Residue replacements in a minibinder directed at a bacterial glycogen/starch/alpha-glucan phosphorylase

Target phosphorylase sequence: MESIKAHNKRKLARHLKEHQGVEINSNSIFDIQIKRLHEYKRQQMNALYVIHKYLDIKAGNIPARPITIFFGGKAAPAYTIAQDIIHLILCMSEVIANDPAVAPHLQVVMVENYNVTAASFLIP

Starting 65-residue binder: QIRFEADLEEIKKNFRFLRRLSHRGIVLDFWEREKGGRKTLVVTMRREGQPEPTRVFEMPLDNQQ

Structure prediction before any mutation:
Amino acid sequence: MESIKAHNKRKLARHLKEHQGVEINSNSIFDIQIKRLHEYKRQQMNALYVIHKYLDIKAGNIPARPITIFFGGKAAPAYTIAQDIIHLILCMSEVIANDPAVAPHLQVVMVENYNVTAASFLIP
Amino acid sequence: QIRFEADLEEIKKNFRFLRRLSHRGIVLDFWEREKGGRKTLVVTMRREGQPEPTRVFEMPLDNQQ
Repeated sequence: MESIKAHNKRKLARHLKEHQGVEINSNSIFDIQIKRLHEYKRQQMNALYVIHKYLDIKAGNIPARPITIFFGGKAAPAYTIAQDIIHLILCMSEVIANDPAVAPHLQVVMVENYNVTAASFLIP
Repeated sequence: QIRFEADLEEIKKNFRFLRRLSHRGIVLDFWEREKGGRKTLVVTMRREGQPEPTRVFEMPLDNQQ
């Protein structure tokens, strides 16, 4: 674990439970995708990344360790495409959580106030 | 690779349906095409009760970004 120490992972898990009501596995691999959500191309790639991981697991390609993917929840309000991409990510988050074949191996979390969260738990 | 206008008839003709996921009034259909050893995934997003997709996402499975 070279990017986040177990201490910081437990702090992030506690923060999300306390402020968003989200339970995460702090022993999973944390995959941070909270970069430049304002860029259209990045937002599309983030959604496709989630879908790709989901389909891999459905195809039987189970990761050796569970993965938790973190996204920031803000898009420019004027861009309906960006809003649709965020909606797709949120749909996948719920679908994954409710699929017993996938949920033990993959979780997608939309982090509120991601700039503050990144400063507290994640290094830019 | 987001396409606006739904090419639903082209998708149905050229892609194999994989699965449907529904959540909060949104329907996602997953489609796949294999051509020349390359796989392409298409995801159509539509509102429940409306036949035309509002978004079409296309992803080549051989090229992960």

The site was a helical surface of the target, with a hydrophobic stretch (Leu48, Ile51, Leu55, Leu88, Met92, Val95) and charged residues including Lys58, Asp84 and Glu94. The binder covered it mainly with side chains from four strands. All structures and binding changes described here were computed, not measured. Each design was compared with the parent sequence, meaning the best one up to that point.

(1) When methionine 59 to leucine was introduced on the binder's fourth strand, predicted binding held steady. Leucine kept methionine's contact with target Leu48 and also reached Gln44, suggesting that either hydrophobic side chain could serve here. The parent sequence was retained.

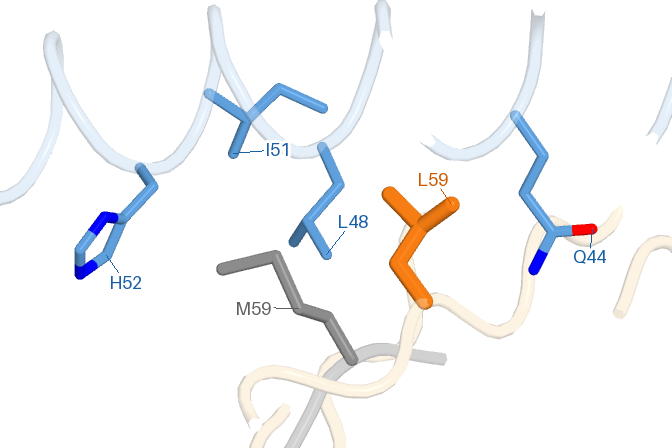
Methionine 59 to leucine near target Gln44, Leu48, Ile51 and His52, with the old side chain gray, the new one orange and target residues blue. Here and below, any dashes link polar atoms that lie close in one sampled model; only those that persist from model to model count as bonds in the text.

(2) Carrying methionine 45 to asparagine, arginine 55 to lysine and glutamine 65 to tryptophan, the binder was predicted to be weaker, and was not kept. Binder Met45, on the third strand, had rested against target Asp84 and Leu88. On the fourth, Arg55 had made a hydrogen bond to target Thr80 and a salt bridge with Asp84. Shorter replacements may have served both places poorly, but the variant could not be placed reliably.

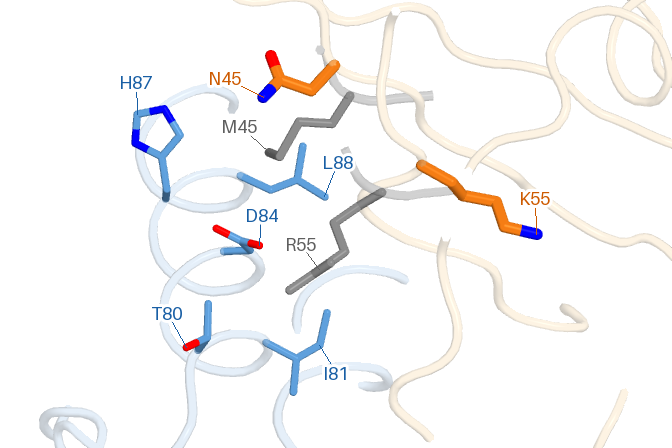
Arginine 55 to lysine and methionine 45 to asparagine, with target Thr80, Ile81, Asp84, His87 and Leu88.

(3) In the glutamine 65 to arginine variant, the modelled hold on the target was essentially unchanged. Neither side chain at this end of the binder made lasting contact with the target, and the parent sequence stayed.

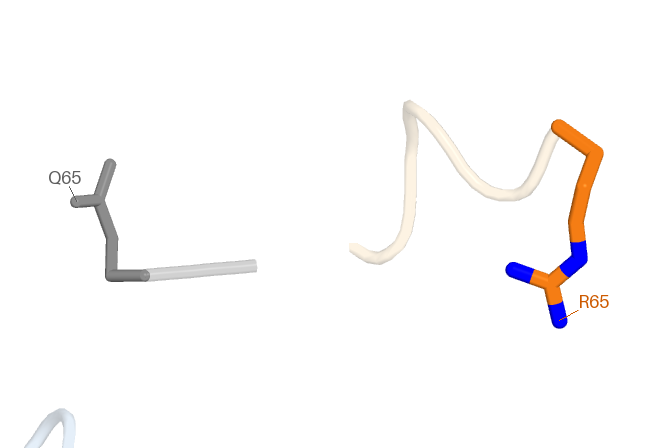
Glutamine 65 to arginine, with the old binder laid onto the new pose and no target residue near enough to draw.

(4) The binder was altered by isoleucine 26 to valine, phenylalanine 57 to glutamine and leucine 61 to arginine. Its predicted grip loosened, and the design was dropped. Binder Ile26 had met target His87, Phe57 had covered Leu88, and Leu61 had grazed His52. Putting a polar amide over Leu88 was one plausible cost, although no dependable complex emerged to show it.

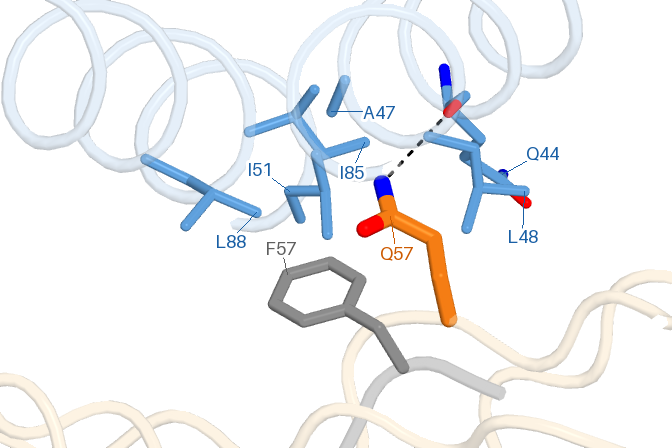
Phenylalanine 57 to glutamine, with target Gln44, Ala47, Leu48, Ile51, Ile85 and Leu88.

(5) Together, leucine 21 to isoleucine, leucine 28 to methionine and phenylalanine 30 to arginine weakened the computed interaction and were discarded. On the first two strands, binder Leu21 had contacted target Met92 and Val95, Leu28 had contacted Leu88 and Cys91, and Phe30 had contacted Ile51, Leu55 and Met92. The new arrangement was uncertain, but a charge in that nonpolar patch seemed the likeliest problem.

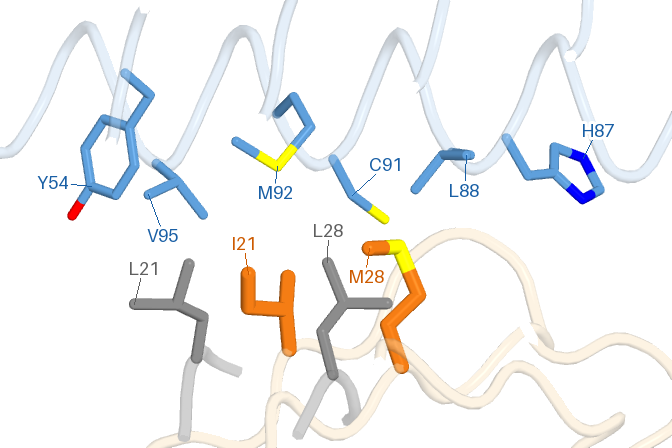
Leucine 28 to methionine and leucine 21 to isoleucine, with target Tyr54, His87, Leu88, Cys91, Met92 and Val95.

(6) Evaluated computationally, leucine 21 to methionine, arginine 55 to serine and leucine 61 to tyrosine looked like a downgrade, so the parent sequence stood. Serine could not supply the salt bridge from binder Arg55 to target Asp84. Without a credible binding geometry, that loss could not be separated from changes beside target Met92 and His52.

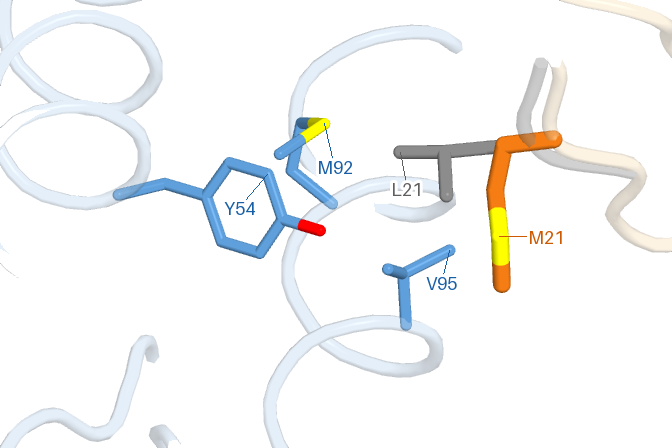
Leucine 21 to methionine, laid onto the earlier design's pose, with target Tyr54, Met92 and Val95.

(7) When glutamate 5 to arginine, arginine 19 to valine and phenylalanine 30 to alanine were introduced, predicted binding improved, giving a new parent sequence. Binder Arg19, on the first strand, had sat near the likewise positive target Lys58. Valine removed that pairing and lay against Leu55. Binder Ala30 only brushed target Ile51 and Leu55, so the aromatic ring was evidently dispensable here, while loop position 5 remained off the interface. Relief of repulsion may have helped, but no replacement was tested alone.

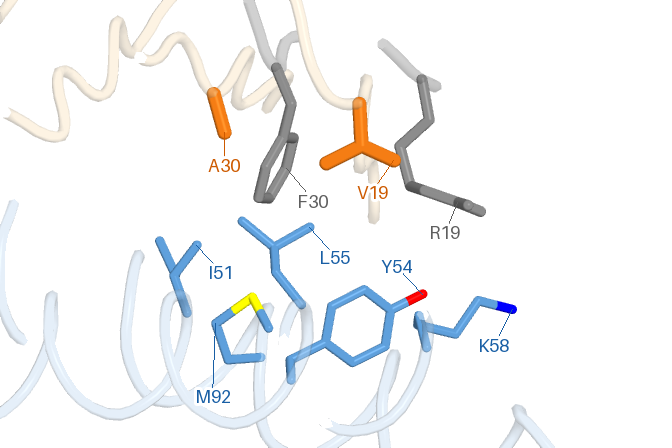
Phenylalanine 30 to alanine and arginine 19 to valine, with target Ile51, Tyr54, Leu55, Lys58 and Met92.

(8) Carrying valine 19 to glutamate, arginine 24 to lysine and aspartate 62 to asparagine, the binder was predicted to be much stronger, and became the parent sequence. Binder Glu19 kept the contact with target Leu55, and Ile26 newly reached Cys91. Loop positions 24 and 62 had no persistent contact before or after. A negative charge might have suited nearby target Lys58, but no salt bridge appeared, and the contacts did not explain so large a gain.

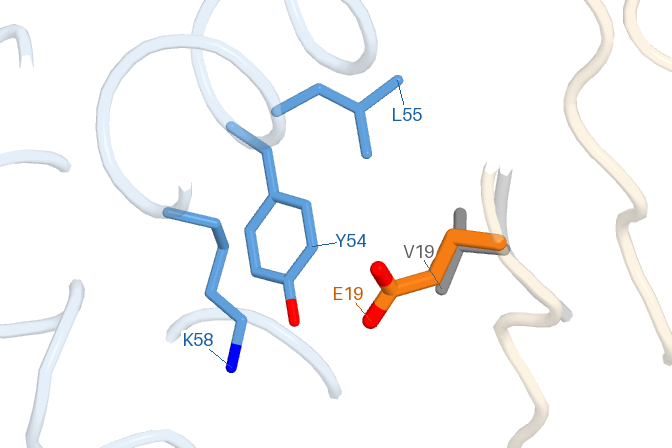
Valine 19 to glutamate, with target Tyr54, Leu55 and Lys58.

(9) In the arginine 55 to phenylalanine variant, the modelled hold was much weaker, and the replacement was rejected. The ring lay against target Ile81, Asp84 and Ile85, but the hydrogen bond to Thr80 and salt bridge with Asp84 were gone. Binder Ile26 and Leu28 also left target Cys91. Nonpolar contact apparently could not substitute for arginine's polar bonds.

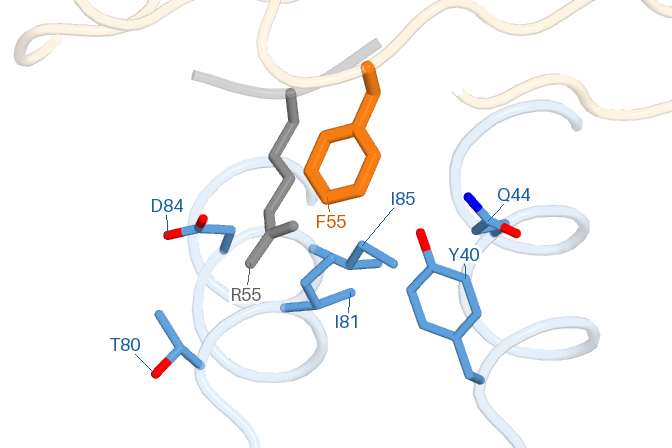
Arginine 55 to phenylalanine, with target Tyr40, Gln44, Thr80, Ile81, Asp84 and Ile85.

(10) The binder was altered by glutamate 19 to arginine, isoleucine 26 to alanine and alanine 30 to glycine. Its predicted grip loosened sharply, and the design was set aside. No trustworthy pose was found. Possible causes were a positive charge restored near target Lys58, less side chain to cover target His87 and Cys91, and a flexible glycine in the binder's second strand.

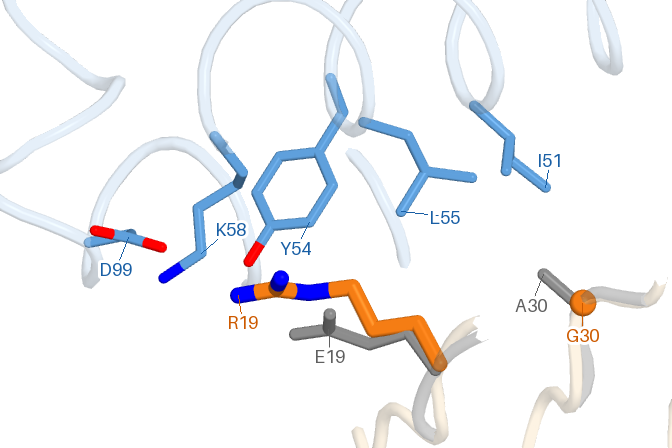
Glutamate 19 to arginine and alanine 30 to glycine, laid onto the earlier design's pose, with target Ile51, Tyr54, Leu55, Lys58 and Asp99.

(11) Together, histidine 23 to lysine, methionine 59 to isoleucine and proline 60 to isoleucine greatly weakened the computed interaction and were not adopted. Binder His23 had touched target Cys91 and Glu94. Binder Met59 had spanned target Met45, Leu48 and Tyr49, with Pro60 also meeting that methionine. Two branched side chains may have fitted this patch badly, but the variant's placement was too doubtful to tell.

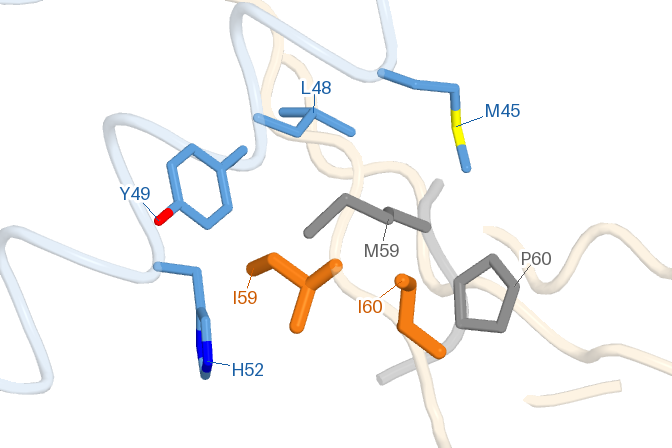
Methionine 59 to isoleucine and proline 60 to isoleucine, laid onto the earlier design's pose, with target Met45, Leu48, Tyr49 and His52.

(12) Evaluated computationally, leucine 28 to proline, leucine 41 to tyrosine and phenylalanine 57 to tyrosine looked like a severe downgrade and were discarded. Binder Leu28 had covered target Leu88, Cys91 and Met92, Leu41 had met His52, and Phe57 had contacted Gln44, Leu48, Ile85 and Leu88. Proline may have disrupted the second strand, or the tyrosines crowded the interface. No convincing complex was available to decide.

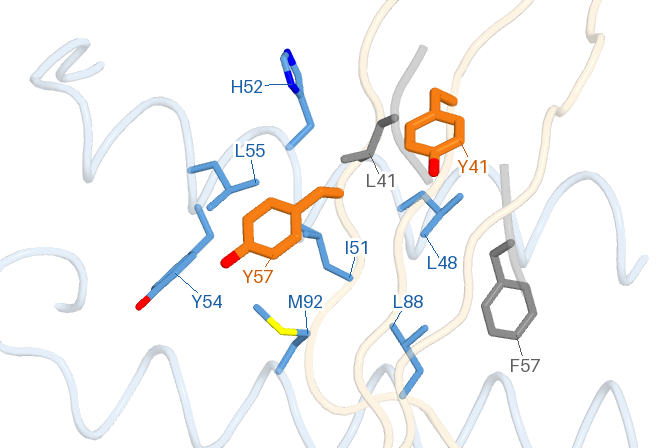
Phenylalanine 57 to tyrosine and leucine 41 to tyrosine, laid onto the earlier design's pose, with target Leu48, Ile51, His52, Tyr54, Leu55, Leu88 and Met92.

(13) When histidine 23 to glycine was introduced, predicted binding improved, and this became the parent sequence. At the end of the first strand, glycine kept little of histidine's contact with target Cys91 and Glu94. However, neighboring binder Lys24 gained a backbone hydrogen bond to target His87 and settled against Leu90 and Cys91. Less bulk or greater backbone freedom probably let the loop approach the helix.

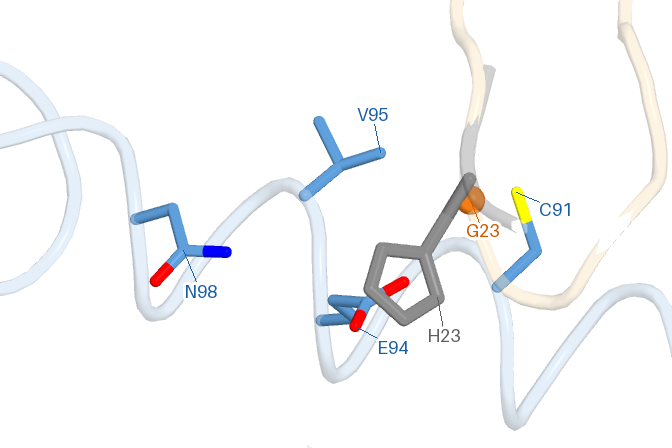
Histidine 23 to glycine, with target Cys91, Glu94, Val95 and Asn98.

(14) Carrying arginine 55 to valine, the binder was predicted to be far weaker, and was rejected. Valine touched only target Asp84, giving up the salt bridge, the Thr80 hydrogen bond and the Ile81 contact. Since large and small hydrophobic residues had both fared poorly, arginine's polar end was probably what mattered.

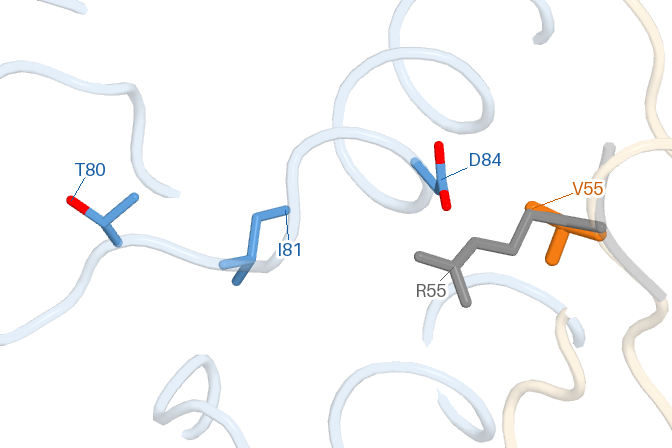
Arginine 55 to valine, with target Thr80, Ile81 and Asp84.

(15) In the glutamine 1 to tyrosine variant, the modelled hold was weaker, and the parent sequence was kept. Neither residue engaged the target consistently. Binder Lys24 lost its backbone bond to target His87, and binder Met45 left Leu88, but how the terminal replacement caused this was unclear.

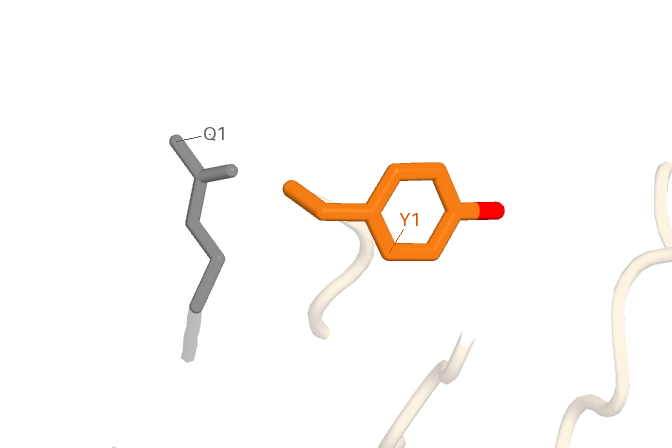
Glutamine 1 to tyrosine, with the old binder laid onto the new pose and no target residue near enough to draw.

(16) The binder was altered by glutamine 1 to threonine, leucine 21 to isoleucine and methionine 45 to tyrosine. Its predicted grip stayed about the same, so the parent sequence remained. Binder Ile21 preserved contacts with target Tyr54, Met92 and Val95, while Thr1 stayed off the interface. Binder Tyr45 added hydrogen bonds to target Asp84 and His87, and salt bridges joined binder Glu19 to target Lys58 and binder Lys24 to target Glu94. Losses elsewhere, including Lys24's backbone bond to Glu94, may have offset these gains.

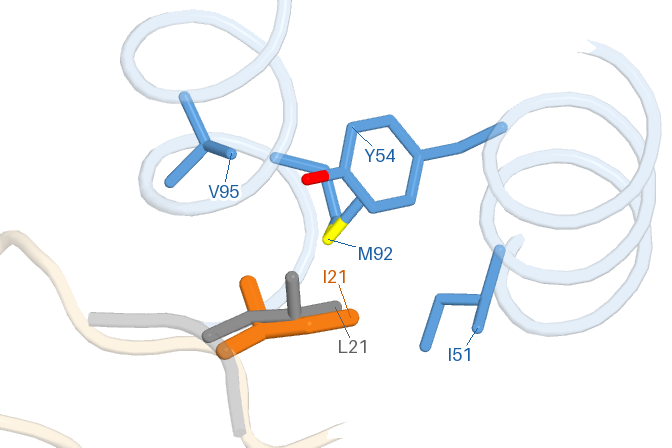
Leucine 21 to isoleucine, with target Ile51, Tyr54, Met92 and Val95.

(17) Together, isoleucine 2 to leucine, glutamate 19 to glutamine and arginine 47 to lysine left the computed interaction much as it was, and were not carried forward. Binder positions 2 and 47 had no stable contacts, and Gln19 still lay against target Leu55. A negative charge at position 19 therefore seemed unnecessary.

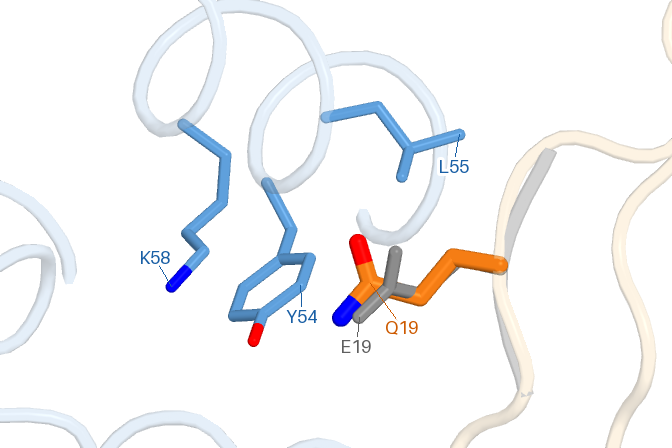
Glutamate 19 to glutamine, with target Tyr54, Leu55 and Lys58.

(18) Evaluated computationally, isoleucine 2 to valine, lysine 24 to arginine and leucine 41 to threonine looked like a downgrade and were dropped. Binder Val2 reached target Ile81, and Arg24 formed a salt bridge with Glu94, but the loop's backbone bonds to His87 and Glu94 disappeared. Binder Thr41 lost leucine's contacts with target Leu48 and His52. Either loss could have outweighed the additions.

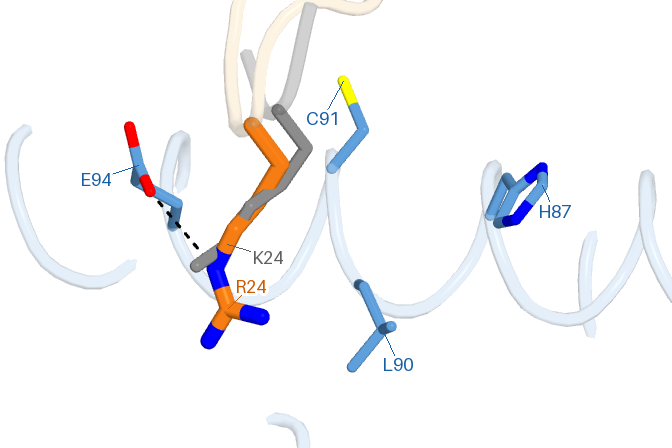
Lysine 24 to arginine, with target His87, Leu90, Cys91 and Glu94.

Design 13 was the best overall, with a confidently modelled interface and much stronger predicted binding than the start. It differed from the starting binder at Arg5, Glu19, Gly23, Lys24, Ala30 and Asn62.

Final binder sequence: QIRFRADLEEIKKNFRFLERLSGKGIVLDAWEREKGGRKTLVVTMRREGQPEPTRVFEMPLNNQQ

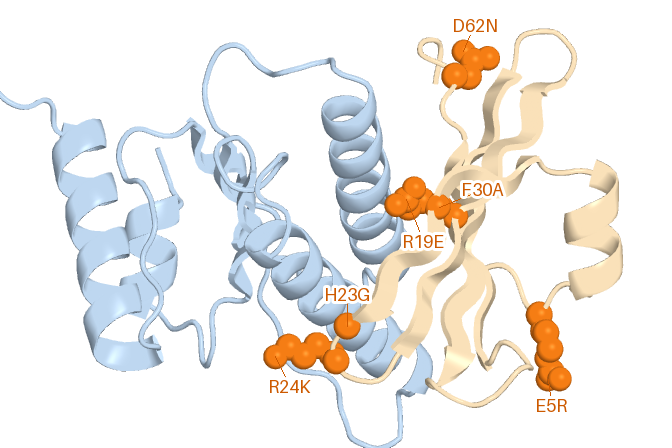
The whole final complex, with the target pale blue, the binder pale orange and side chains differing from the start as orange spheres.

The predictions most clearly favored arginine at binder position 55, bonded to target Thr80 and Asp84, and glycine at 23, which apparently let the backbone of Lys24 reach target His87. At binder position 19, they favored glutamate or glutamine against target Leu55, avoiding a positive charge near Lys58. Alanine sufficed at position 30.

Elsewhere, the favored binder presented nonpolar side chains: Leu21, Ile26 and Leu28 along target His87 to Val95, Met45 and Phe57 over Leu88, and Leu41, Val43 and Met59 around Leu48. Isoleucine at 21, tyrosine at 45 and leucine at 59 appeared tolerated. The predictions argued against hydrophobic substitutes for Arg55 and, less firmly because replacements came in groups, against charged or small polar residues on the hydrophobic face and proline in the second strand. Added salt bridges did not by themselves ensure stronger predicted binding.